# Substitutions in a minibinder against an Acidobacteriota DUF2492 protein

The binder covered a helical face of a DUF2492 domain-containing protein from Acidobacteriota, along with a nearby strand and loops. This surface combined nonpolar leucine and methionine side chains with histidines, acidic residues and lysines.

Target sequence: MSEPLYGHDLLTLLMDKGGSCSLEDLRAASVAAHGASATYCNCHGDSFDFDGVIAFLGHKGKIQVAGGTVTLGMAPACQH

Starting binder, 85 residues: LNFNMSEAEKAVVRRAVRFGARLLRRLKAARGGASEPTEAEVERAIRRALRRARRELRRRFPGDARARRKVYENAEFMLHLVLSD

Backbone model:
Amino acid sequence: MSEPLYGHDLLTLLMDKGGSCSLEDLRAASVAAHGASATYCNCHGDSFDFDGVIAFLGHKGKIQVAGGTVTLGMAPACQH
Amino acid sequence: LNFNMSEAEKAVVRRAVRFGARLLRRLKAARGGASEPTEAEVERAIRRALRRARRELRRRFPGDARARRKVYENAEFMLHLVLSD
Repeated sequence: MSEPLYGHDLLTLLMDKGGSCSLEDLRAASVAAHGASATYCNCHGDSFDFDGVIAFLGHKGKIQVAGGTVTLGMAPACQH
Repeated sequence: LNFNMSEAEKAVVRRAVRFGARLLRRLKAARGGASEPTEAEVERAIRRALRRARRELRRRFPGDARARRKVYENAEFMLHLVLSD
């Protein structure tokens, strides 16, 4: 039985990958670590699949997604 | 920041982040849990998580001050990234 995942679990997976990797590689790492049916939640109790949590973290500025590559990072002020 | 860490070093960062996130949820729950975490709650969670991480690093890497500094800085970065809005 897998525990519920949180967005920070995905951020730490990305850190384990050196702070940057392809979305495909990160998805595979999530599947390997947590199973293909894993869901992620935030501190408000909202639930996401992998694509949803990527969009959420990107919106919060905690990752940057460009050209199929995901990179850890705080959003710069005044961006998006 | 240098995320080039051994598996043991990465585990320390992961544990620190997990502890900080759990503590922040607990602090928020004690207040009723209806709103975003306050800046003070975030700072408290980060501070306590880093104190635990520093103690763990001294235990696990007693002869390697460079590794302890690297891992601590990465833990601090990740805690701010994860817990700050």

All structures were modelled, so every effect on binding described here is a prediction and not a measurement. Each design was made from, and compared with, the template, meaning the best-ranked binder up to that point.

## E to D at position 36

Binder E36, in a loop, lay against target H44 and formed a hydrogen bond with it. Shortening it to aspartate left the ranking about the same. D36 only grazed H44, which suggested that this contact contributed little. The template kept E36.

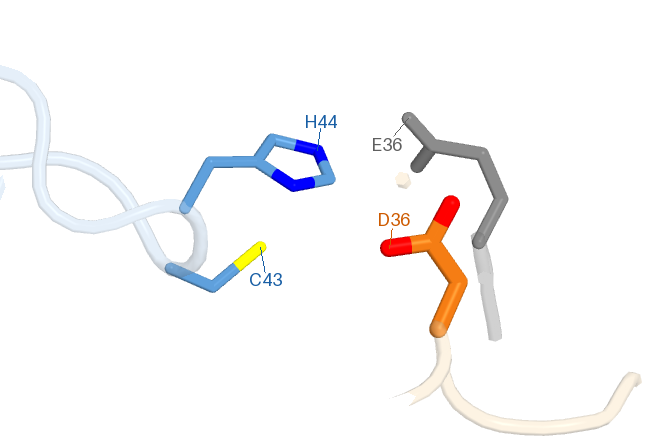
E to D at position 36 near target C43 and H44, with the old side chain gray, the new one orange and target residues blue. In every panel, a dashed line is a polar contact in that particular model; the discussion ignores those that don't recur across predictions.

## V to Y at position 17

V17, in the binder's first helix, rested on target H8 and T12. Tyrosine was predicted to impair binding and was dropped. Y17 hydrogen-bonded to T12 but left H8, while binder M5 lost target M15 and binder M78 lost target L72. The large ring probably disturbed the surrounding fit.

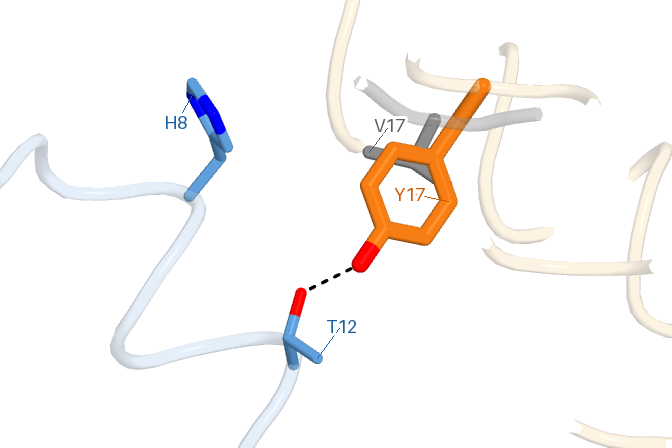
V to Y at position 17, with target H8 and T12.

## A to Q at position 21

One helical turn along, binder A21 also touched target H8. The glutamine design ranked level with the template, which stayed unchanged. Q21 added a hydrogen bond to H8, but binder M78 lost contact with target L72, possibly offsetting any gain.

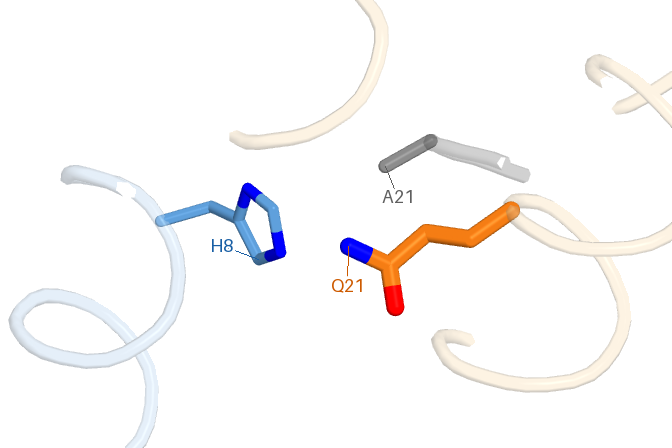
A to Q at position 21, beside target H8.

## V to S at position 82

V82, in the binder's third helix, sat against target H8 and L11, and its backbone hydrogen-bonded to target K62. With serine the modelled interface improved, and this design became the template. S82 kept only the backbone bond, while binder R18 gained a salt bridge with target D9. A smaller side chain may have let the helices settle more favorably.

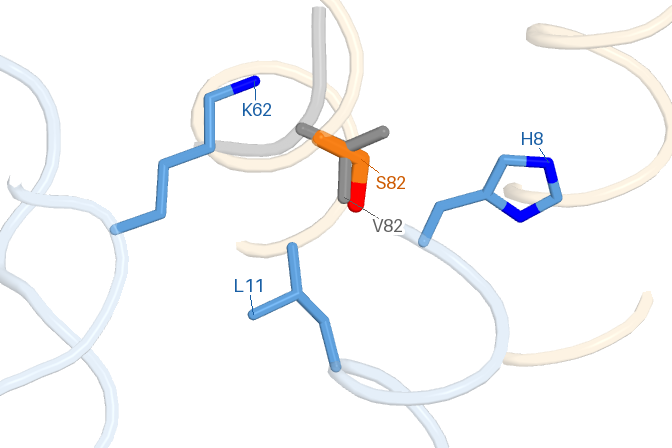
V to S at position 82, with target H8, L11 and K62.

## M to F at position 78 and S to N at position 82

Binder M78, in the third helix, contacted target L11, T12, M15 and L72, while S82 made its backbone bond to target K62. The pair ranked far worse and was discarded. The binder could not be placed reliably, so no contacts could be read. Either the rigid ring or the larger asparagine might have crowded the site.

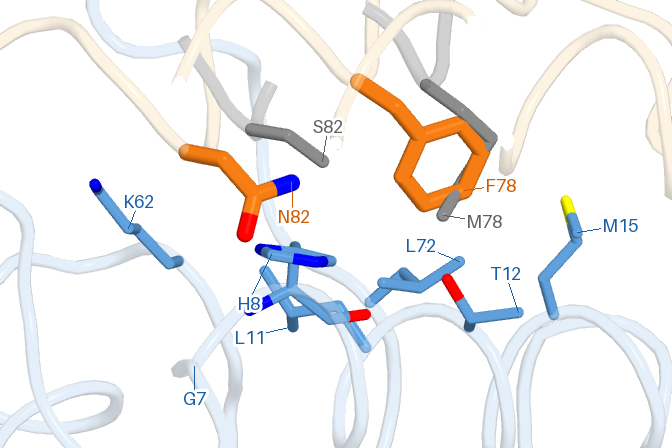
M to F at position 78 and S to N at position 82, with target L11, T12, M15, K62 and L72.

## L to H at position 81 and S to D at position 84

Binder L81 leaned on target L11 and K62, and both its backbone and that of binder S84, in the terminal loop, bonded to K62. These substitutions were expected to hurt binding greatly and were not kept. H81 hydrogen-bonded to the backbone of target K62 and G73 but left L11, and D84 made no lasting contact. Losing either the nonpolar packing or the bond from position 84 could have been responsible.

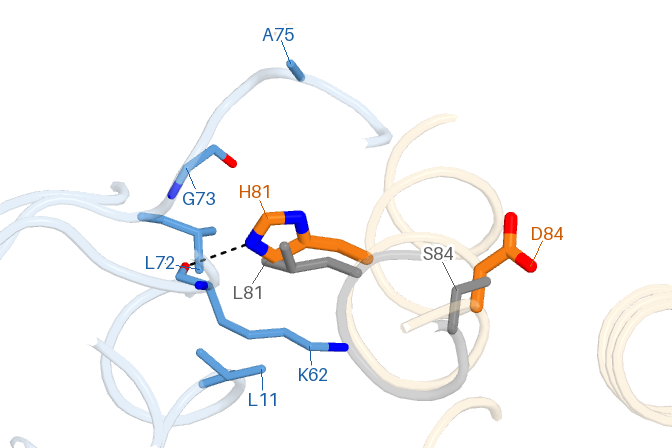
L to H at position 81 and S to D at position 84, with target L11, K62, L72 and G73.

## E to Q at position 9 and D to P at position 85

Binder E9, in the first helix, had no persistent partner on the target, whereas the terminal D85 formed a salt bridge with target K60. The design ranked better, and both substitutions entered the template. Q9 likewise had no partner, and P85 only brushed K60, so the contacts did not explain the gain. Removing two negative charges may have suited this partly acidic surface.

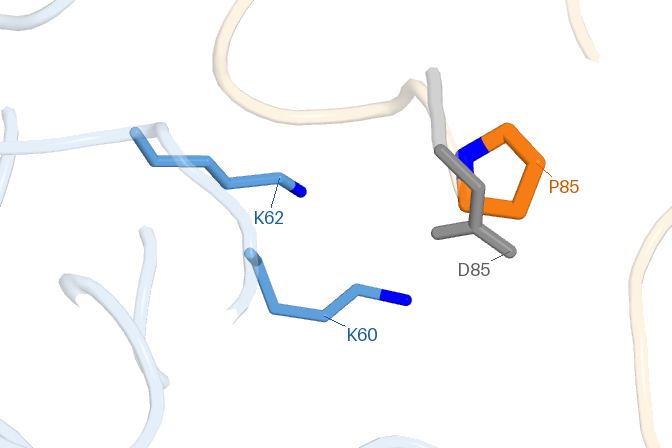
D to P at position 85, with target K60 and K62.

## E to K at position 36

In this template, binder E36 still lay against target H44. Reversing its charge made little predicted difference and was not adopted. K36 scarcely reached H44, and the backbone of binder P85 gained a hydrogen bond to target K60. The H44 contact again appeared dispensable.

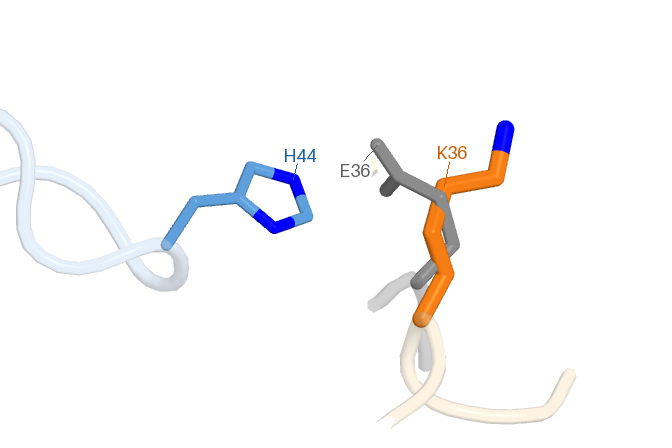
E to K at position 36, beside target H44.

## V to M at position 13 and F to L at position 77

Binder V13, in the first helix, touched target M15, and binder F77, in the third, covered target M74 and A75. The modelled interface deteriorated sharply, so the template stood. Both new residues kept their methionine partners, but L77 lost A75. Binder R14 and N74 gained contacts with target T12 and M15, while binder V17, R18 and R25 lost theirs with target T12, D9 and Y6, respectively. The first helix may have shifted, through either substitution.

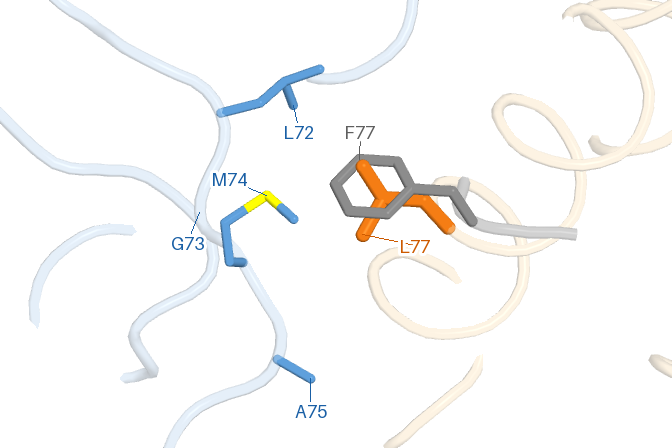
F to L at position 77, with target L72, G73, M74 and A75.

## V to Y at position 13 and M to Y at position 78

Binder V13 and M78 both met target M15, with M78 also reaching target L11, T12 and L72. Two tyrosines were predicted to impair binding severely and were rejected. No dependable bound arrangement emerged. One or both rings, bulky and tipped with a hydroxyl, probably fitted this largely nonpolar patch poorly.

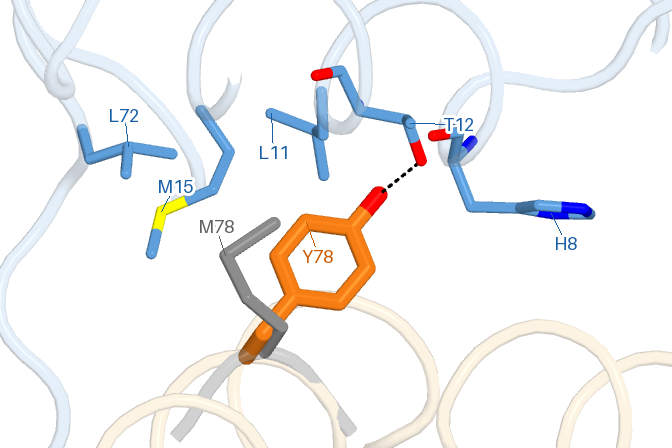
M to Y at position 78, with target H8, L11, T12, M15 and L72.

## R to Y at position 25 and S to A at position 84

Binder R25, in the first helix, lay against target Y6, and S84 bonded through its backbone to target K62. This design ranked worse and was set aside. Y25 hardly met Y6, whereas A84 preserved the backbone bond. Weaker packing at Y6 was a plausible cause, although neither substitution was tested alone.

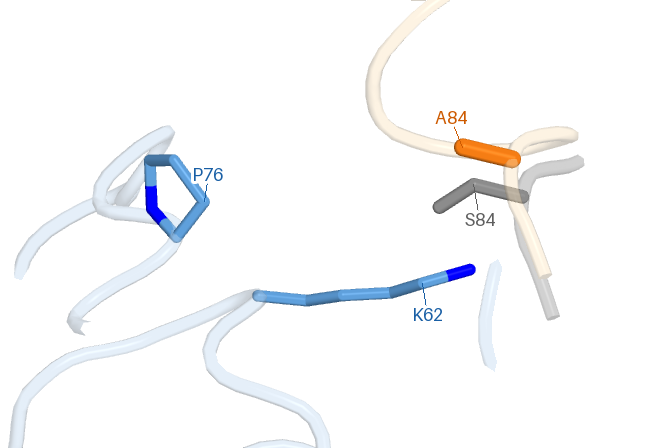
S to A at position 84, with target K62 and P76.

## S to H at position 84

Binder S84 engaged target K62 through its main chain. Histidine was expected neither to help nor to hurt, and serine stayed. H84 made the same bond, and binder R14 gained contact with target T12. The bond could apparently accommodate different side chains, though it had vanished in the design containing aspartate.

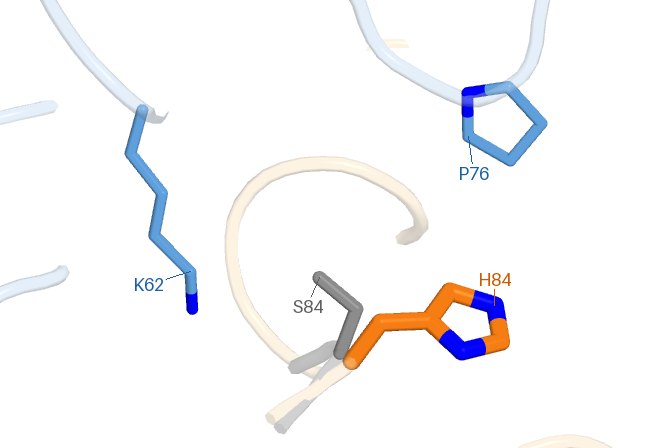
S to H at position 84, with target K62 and P76.

## S to A at position 82

Binder S82 also held target K62 through its backbone. The alanine design ranked about the same, leaving the template as it was. A82 retained that bond, suggesting that serine's advantage over valine came from its small size rather than its hydroxyl.

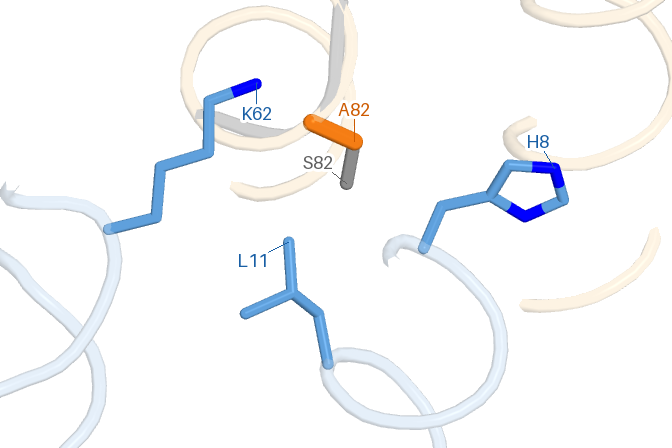
S to A at position 82, with target H8, L11 and K62.

## L to E at position 81 and S to L at position 82

Binder L81 contacted target L11 and K62, and the backbones of both binder residues bonded to K62. The combination was expected to hurt binding substantially and was not carried forward. The binder's placement became uncertain. A charge beside target L11, extra bulk at position 82, or both may have disrupted the fit.

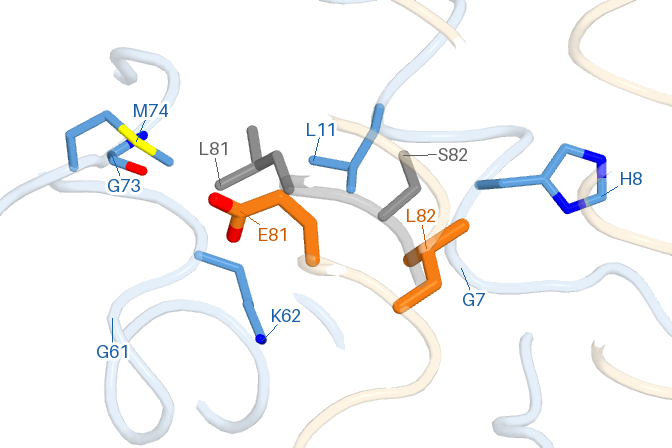
L to E at position 81 and S to L at position 82, with target H8, L11, K62 and M74.

## K to T at position 10

Binder K10, in the first helix, lay against target D16 and hydrogen-bonded to its backbone. Threonine was predicted to improve binding and joined the template. T10 still touched D16, without the hydrogen bond. Binder R18 gained a salt bridge with target E3, and binder R14 met target T12 as binder V17 and M78 left it. The benefit may have come from a small repositioning of the helix.

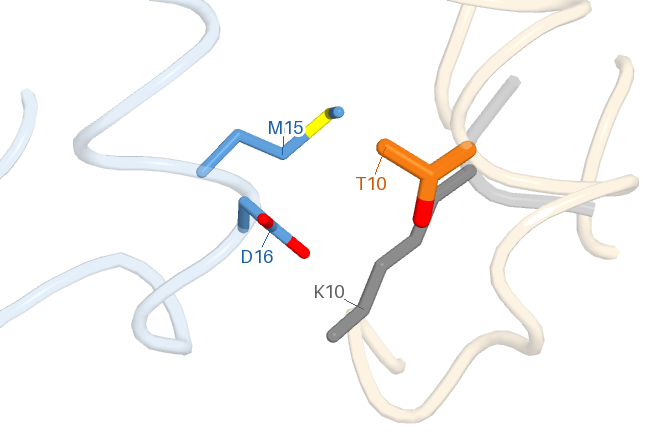
K to T at position 10, with target M15 and D16.

## S to V at position 82

Binder S82, with its backbone bond to target K62, was returned to the starting valine. The modelled interface deteriorated greatly, and serine was retained. V82 kept the bond and touched target H8, but binder L81 lost target L11 and L72, and binder R18 lost its bridge to target E3. The branched side chain probably prevented other residues from seating closely.

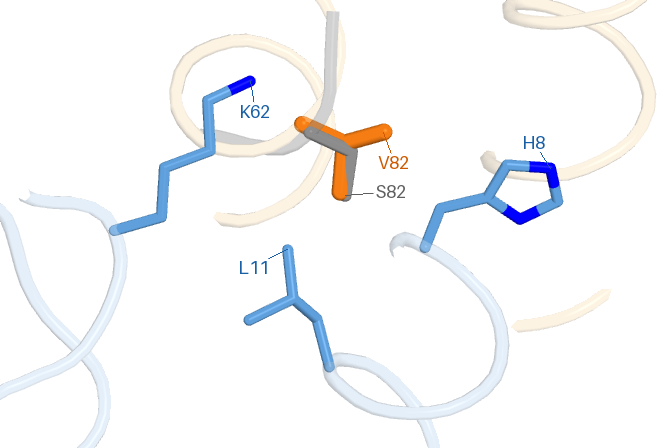
S to V at position 82, with target H8, L11 and K62.

## The best design and what the target favored

The best design ranked far better than the start, and its interface was predicted with confidence. It carried E to Q at position 9, K to T at position 10, V to S at position 82 and D to P at position 85.

Final binder: LNFNMSEAQTAVVRRAVRFGARLLRRLKAARGGASEPTEAEVERAIRRALRRARRELRRRFPGDARARRKVYENAEFMLHLSLSP

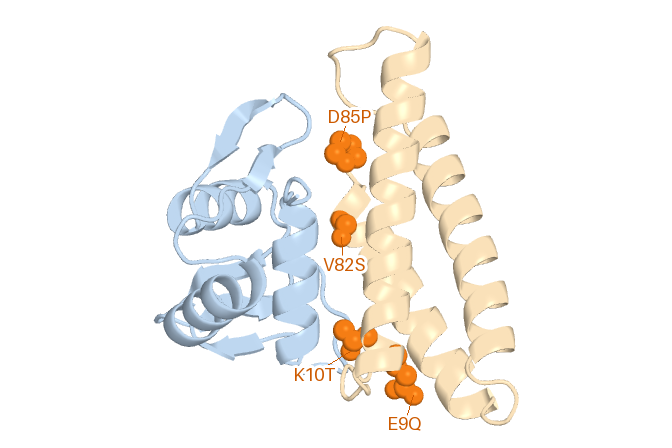
The final complex, with the target pale blue, the binder pale orange and side chains that differ from the start as orange spheres.

The predictions favored a nonpolar core, with binder F3, M5, V13, F77, M78 and L81 covering target L11, M15, L72 and M74. Beside it, they favored a small residue at position 82, serine or alanine, and backbone hydrogen bonds from positions 82 and 84 to target K62. Along the first helix, they preferred threonine to lysine at position 10 and valine to tyrosine at position 17. The best model also paired binder R18 with target E3 and D9, and binder R25 with target Y6. Positions 21 and 36 tolerated the substitutions tried.

The predictions disfavored valine at position 82, as well as designs with larger residues at 13 or 82, aromatic rings at 78, or polar residues at 81, although these latter cases came from paired substitutions. Overall, they rewarded a close fit of both helices more than added hydrogen bonds.